# Editing an antibody against a KTSC domain

The surface this antibody covers is a stretch of strands, flanked by loops and a bit of helix, where acidic, basic and small polar side chains sit close together. It belongs to a KTSC domain-containing protein from Bacteroidota. All structures and outcomes here come from a prediction model and its interface score, and none has been checked by experiment.

Target sequence: MKNLLFILLFPLLSCQGQDCSKLPATFQSYDQAVELVRSSEFKIDETVNTSKSSWIRGAEYYSCDGITGFFILTTDKQDYIYRDMPVEIWDGFKNADSFGSYYNSHIKGKWLMEL

Starting antibody Fv: VH: EVQLQQSGPELVQPGASVKISCKTSGYSFSIGTMHWVKQSHGKSLEWIGGIRVYFDEASYKQSFKDKATLTVDKSSSTAYMELNSLTSEDSAVYYCATKKLRYWGQGTLVTVSA VL: DILLTQSPAILSVSPGERVSFSCRASQSVNRYLHWFQQRINGSPRLLIEYANKLKSGIPSRFSGSGSGTDFTLTINSVESEDIADYYCQQGLDRPYTFGSGTKLEIK

HC and LC mark the antibody's heavy and light chains, each numbered sequentially, and unmarked residues are the target's. The starting design has no reliably predicted pose. Each round edits the current lead and is compared with it.

1. What does HC F55Y do in CDR-H2? It is far superior by the score and becomes the current lead. The antibody now settles into a pose, with HC Y55 against K43. The added hydroxyl may suit this polar surface, though that contact alone does not explain so large a gain.

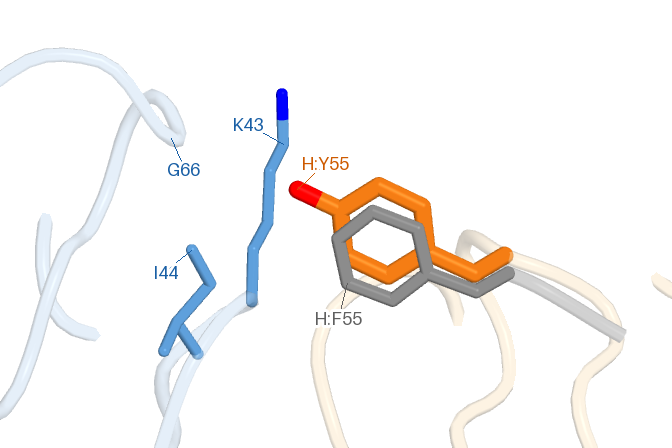
HC F55Y near K43, I44 and G66, with the old side chain gray, the new one orange and target residues blue. These views use one predicted model apiece and draw its polar contacts as dashes; the text goes by what most predictions agree on, which may be fewer bonds.

2. What happens with LC Y32F in CDR-L1? The score rates it far inferior. Phenylalanine still lies against T47, G58 and E60, but the tyrosine's hydrogen bonds to E60 and the A59 backbone are gone. The ring alone appears insufficient here.

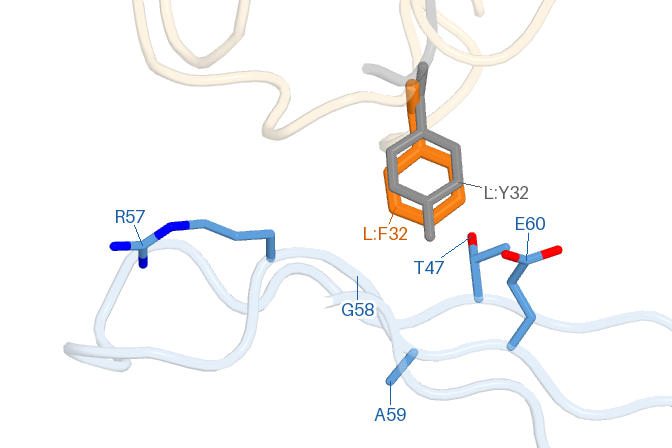
LC Y32F beside T47, G58, A59 and E60.

3. How do LC N30R and LC Y32N fare together? They are far inferior, and the model cannot place the antibody reliably. LC N30 touches R57 in the lead, so an arginine there might be repelled. Losing the LC Y32 ring and its hydrogen bonds could equally be responsible.

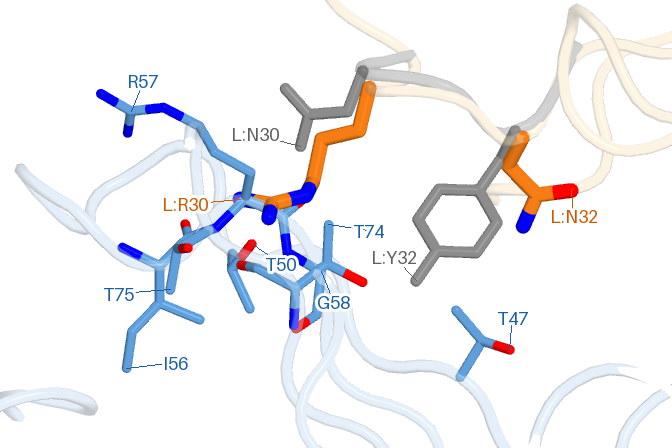
LC N30R and LC Y32N laid onto the earlier pose, near T47, T50, R57 and G58.

4. What about HC Y54N in CDR-H2? By the score, it is inferior. Tyrosine rests on K43, whereas the shorter asparagine finds no lasting partner, suggesting that a broad ring suits the lysine's long side chain. Elsewhere, LC N30 leaves R57 and LC S28 gains a hydrogen bond to S51.

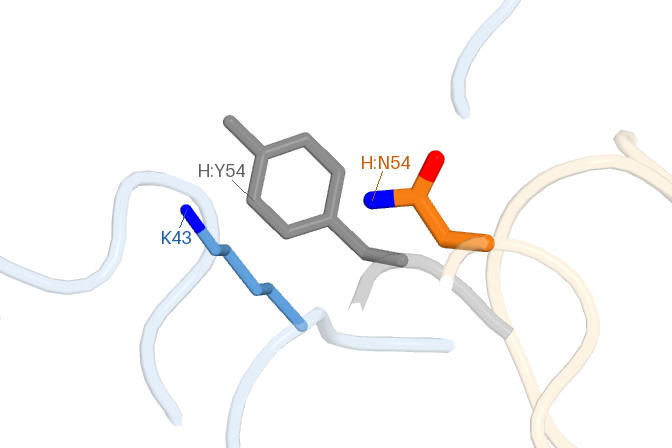
HC Y54N beside K43.

5. Does HC I31P matter in CDR-H1? It scores about level, and the lead stays. Isoleucine touches D19, E41 and K43, while proline touches E41 and F42. Either compact nonpolar side chain seems able to occupy this spot.

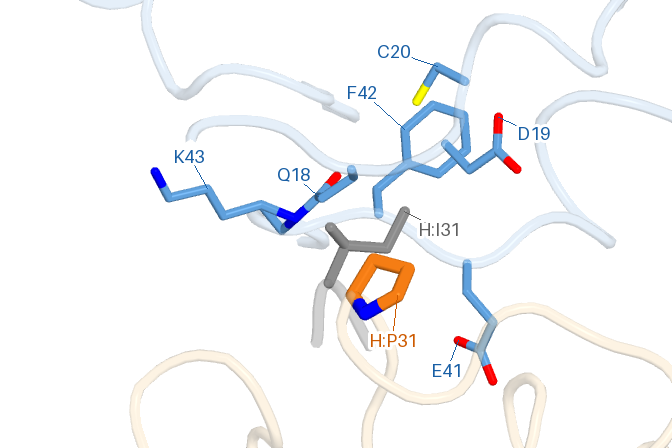
HC I31P near D19, E41, F42 and K43.

6. What follows from HC Y27A in CDR-H1 with HC K100G in CDR-H3? The pair is far inferior and adopts a different pose. Alanine gives up the tyrosine's contact with E41. Glycine only grazes S39, where lysine forms a salt bridge with D45 and both packs against and hydrogen-bonds to Y62. Either loss could drive the result.

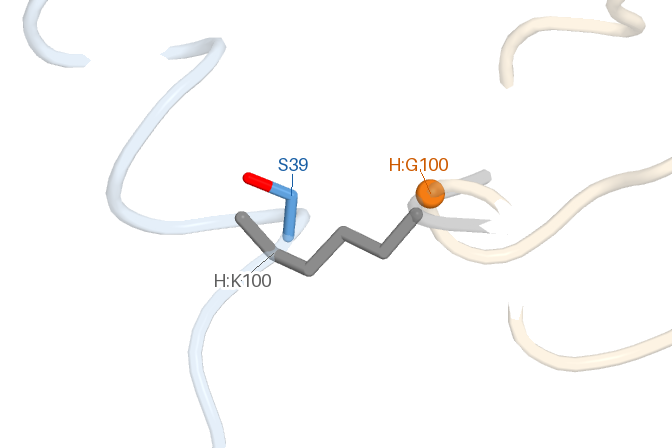
HC K100G near S39, with the old binder laid onto the new pose.

7. How does LC Y50L in CDR-L2 combine with LC L92M in CDR-L3? The design is far inferior by the score and has no dependable pose. In the lead, LC Y50 lies against R38 and LC L92 against N49. Leucine lacks a flat face for the arginine, and methionine is more flexible than the leucine it replaces, but their effects cannot be separated.

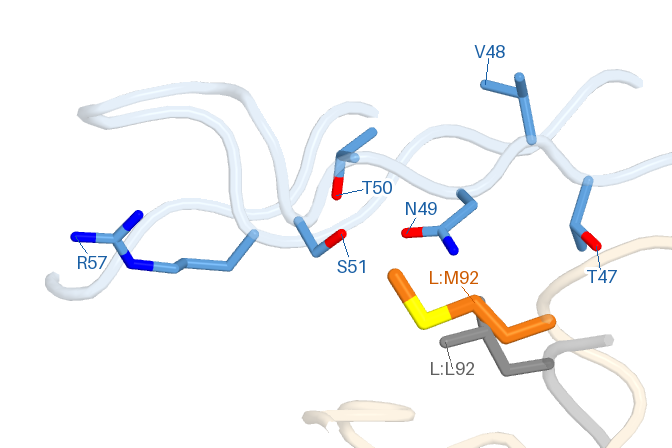
LC L92M near V48, N49 and T50.

8. What comes of HC G32D in CDR-H1 with HC Y54R? This pair scores as far inferior. Where glycine brushes E41, aspartate brings a like charge close, and arginine fails to keep the tyrosine's contact with K43. The pose shifts, pulling HC I31 off E41 and K43 and HC K99 off E41. New hydrogen bonds to K22, R38 and E41 do not compensate.

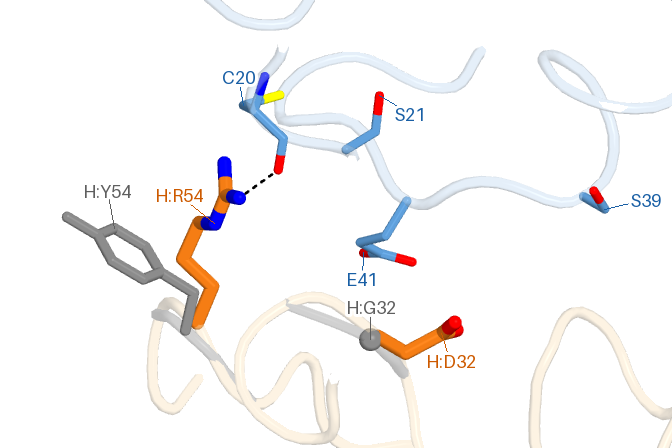
HC G32D and HC Y54R near C20, S21, S39 and E41, with the old binder laid onto the new pose.

9. And HC G32A on its own? It is inferior. Alanine skims E41 much as glycine does, but the pose moves: HC I31 trades E41 and K43 for G17 and Q18, and HC Y54 leaves K43. Since even a methyl group has this effect, the loop may need glycine's small size or backbone freedom.

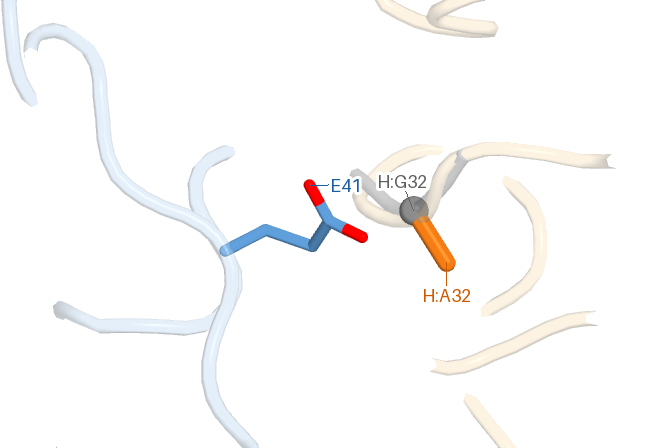
HC G32A near E41, with the old binder laid onto the new pose.

10. Where do HC R52L in CDR-H2 and LC Y50Q lead? The score is far inferior, and the pose becomes uncertain. HC R52 has only a glancing contact with K43, so its contacts explain little. The other edit again takes away the ring that rests on R38, a plausible but unproven cause.

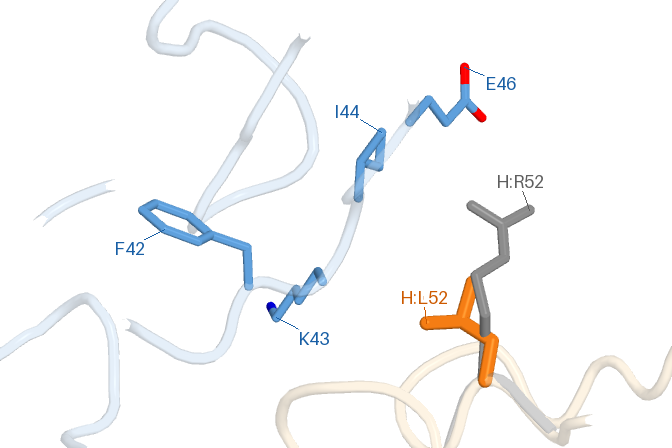
HC R52L laid onto the earlier pose, near K43, I44 and E46.

11. What does HC I31Y do alongside HC K99M in CDR-H3? The combination is inferior. Tyrosine keeps D19 and E41 but loses K43, and methionine touches Q18 in place of E41. Packing also lapses between HC Y55 and K43, HC K100 and Y62, and LC N30 and R57. The bulkier ring or the lost positive charge may unsettle the fit.

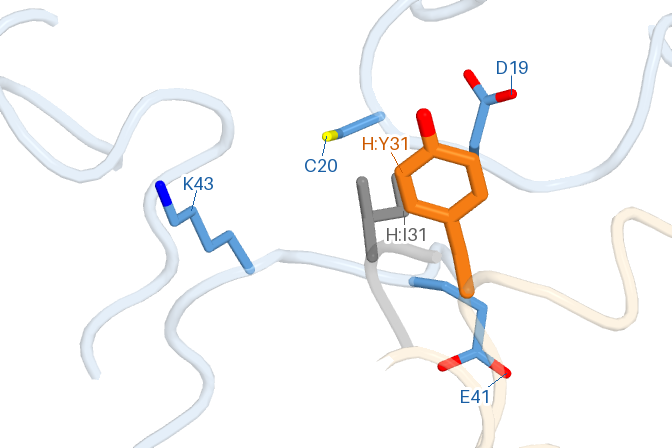
HC I31Y near D19, E41 and K43.

12. How about HC I31V with HC K99S? This pair is superior by the score and takes over as the current lead. Valine touches only E41, and serine hydrogen-bonds to that glutamate where lysine merely lay against it. As the pose shifts, HC Y27 also hydrogen-bonds to E41, HC S28 packs against it, and HC K100 bonds to the R38 backbone. Together, the smaller side chains may let the loops close around E41, and a positive charge at HC 99 appears dispensable.

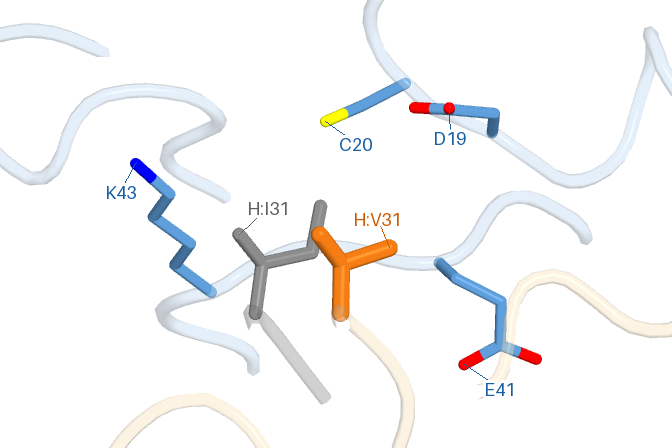
HC I31V near D19, E41 and K43.

13. What changes with HC S28R in CDR-H1 and HC Y55N? The score is essentially unchanged, so the lead stands. Serine touches D19 and E41, while arginine forms a salt bridge with D19. Asparagine loses the tyrosine's hold on K43, and HC Y27 loses its hydrogen bond to E41, but HC V31 and HC G32 engage F42. Gains and losses may cancel.

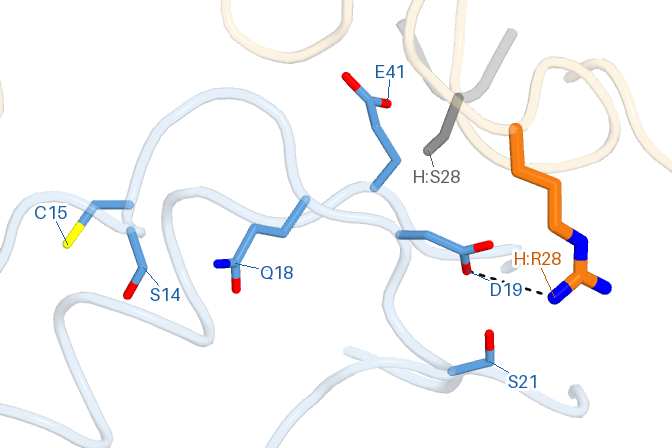
HC S28R near Q18, D19 and E41.

14. What is the effect of LC Y32H? It comes out inferior. Histidine keeps T47 and E60 within reach but loses G58 and the hydrogen bonds to E60 and the A59 backbone. Taken with round 2, this suggests the site needs both tyrosine's length and its hydroxyl.

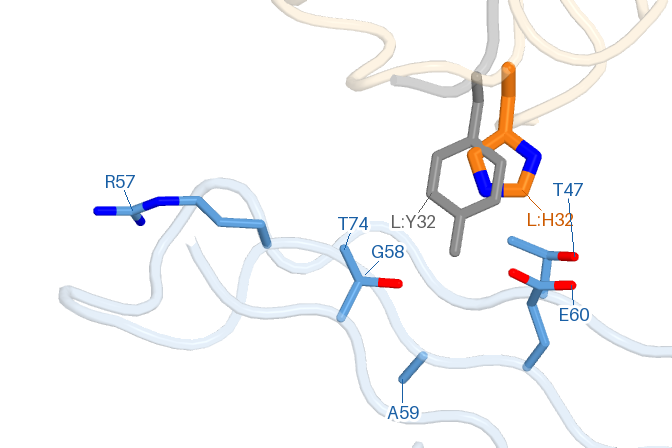
LC Y32H beside T47, G58, A59 and E60.

15. How do LC Y50N and LC D93E in CDR-L3 perform? By the score, they are far inferior. Asparagine hardly reaches R38, and the longer glutamate keeps the hydrogen bond to N49 without aspartate's packing. HC K100 also stops packing against Y62, and HC R102 leaves S39. Either edit could be loosening the interface.

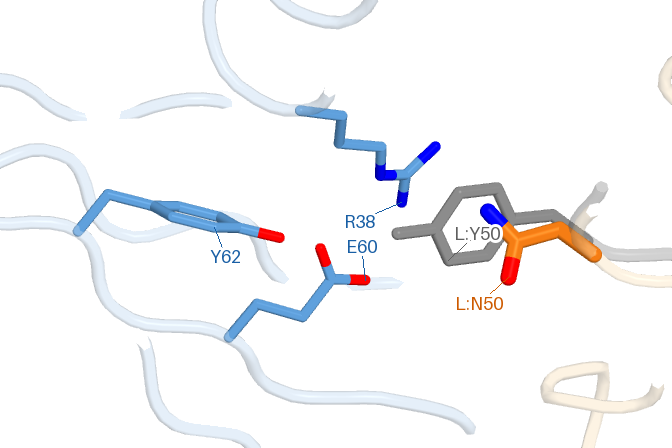
LC Y50N near R38, E60 and Y62.

16. What about LC N30Q with LC Y50F? They are superior and become the current lead. Glutamine keeps asparagine's hydrogen bond to the R57 backbone and, with its extra reach, packs against T50 and bonds to its side chain and backbone. Phenylalanine still rests on R38, so the hydroxyl seems unnecessary there. LC R31 gains T74, and HC V31 and HC G32 engage F42, while HC S28 leaves E41 and HC K100 loses its bond to R38. The new T50 bonds are a plausible source of the gain, though neither edit is tested alone.

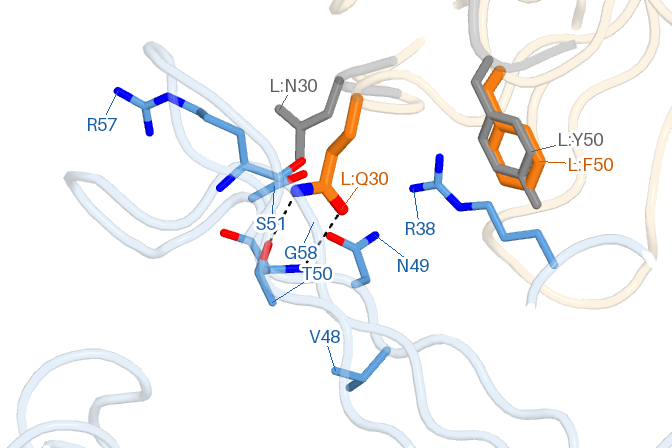
LC N30Q and LC Y50F near R38, T50 and R57.

17. What happens with LC Q30Y and LC L92Q? The result is far inferior, with no trustworthy pose. Tyrosine replaces the amide that bonds to T50 and R57, and polar glutamine replaces the leucine lying against N49. Either change might disrupt the fit along this target loop.

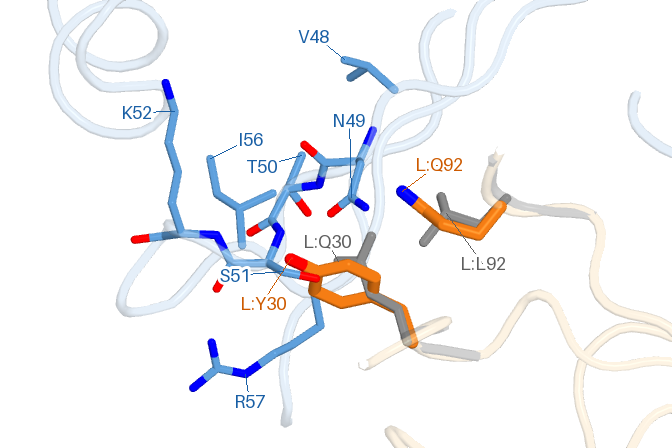
LC Q30Y and LC L92Q laid onto the earlier pose, near N49, T50 and R57.

The best design is the one from round 16, which carries HC I31V, HC F55Y, HC K99S, LC N30Q and LC Y50F. It is far superior to the start by the score, and its interface is confidently predicted.

Final antibody Fv: VH: EVQLQQSGPELVQPGASVKISCKTSGYSFSVGTMHWVKQSHGKSLEWIGGIRVYYDEASYKQSFKDKATLTVDKSSSTAYMELNSLTSEDSAVYYCATSKLRYWGQGTLVTVSA VL: DILLTQSPAILSVSPGERVSFSCRASQSVQRYLHWFQQRINGSPRLLIEFANKLKSGIPSRFSGSGSGTDFTLTINSVESEDIADYYCQQGLDRPYTFGSGTKLEIK

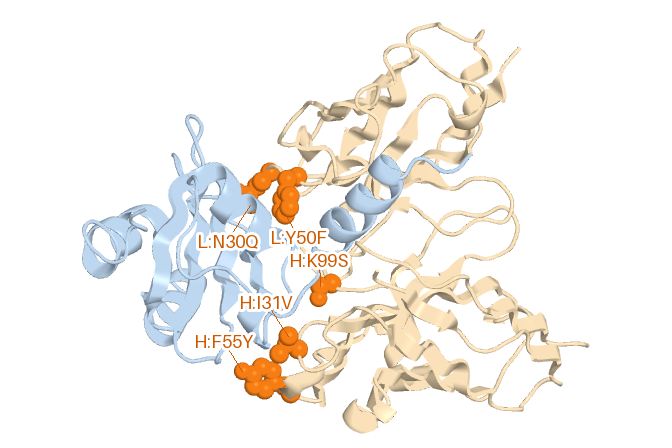
The final complex, with the target pale blue, the binder pale orange and side chains that differ from the start as orange spheres.

So what does this target want from a binder? On the heavy chain, the predictions favor hydroxyls at HC Y27 and HC S99 to bond with E41, a compact nonpolar residue at HC 31, and glycine at HC 32, whose backbone pairs with that of F42. Tyrosines at HC 54 and HC 55 cover K43, although the latter can be replaced in at least one combination. Positive side chains meet the target's acids: HC K100 with D45, HC R52 with E46 and LC R31 with D76.

On the light chain, the clearest predicted preference is tyrosine at LC 32, bonding to E60 and the A59 backbone. The model also favors an amide that reaches T50 and R57 from LC 30, an aromatic ring at LC 50 against R38, and LC L92 and LC D93 around N49, though this evidence comes from paired edits.

The predictions argue against replacing LC Y32, removing the ring at HC 54 or LC 50, and adding a side chain at HC 32, particularly an acidic one next to E41.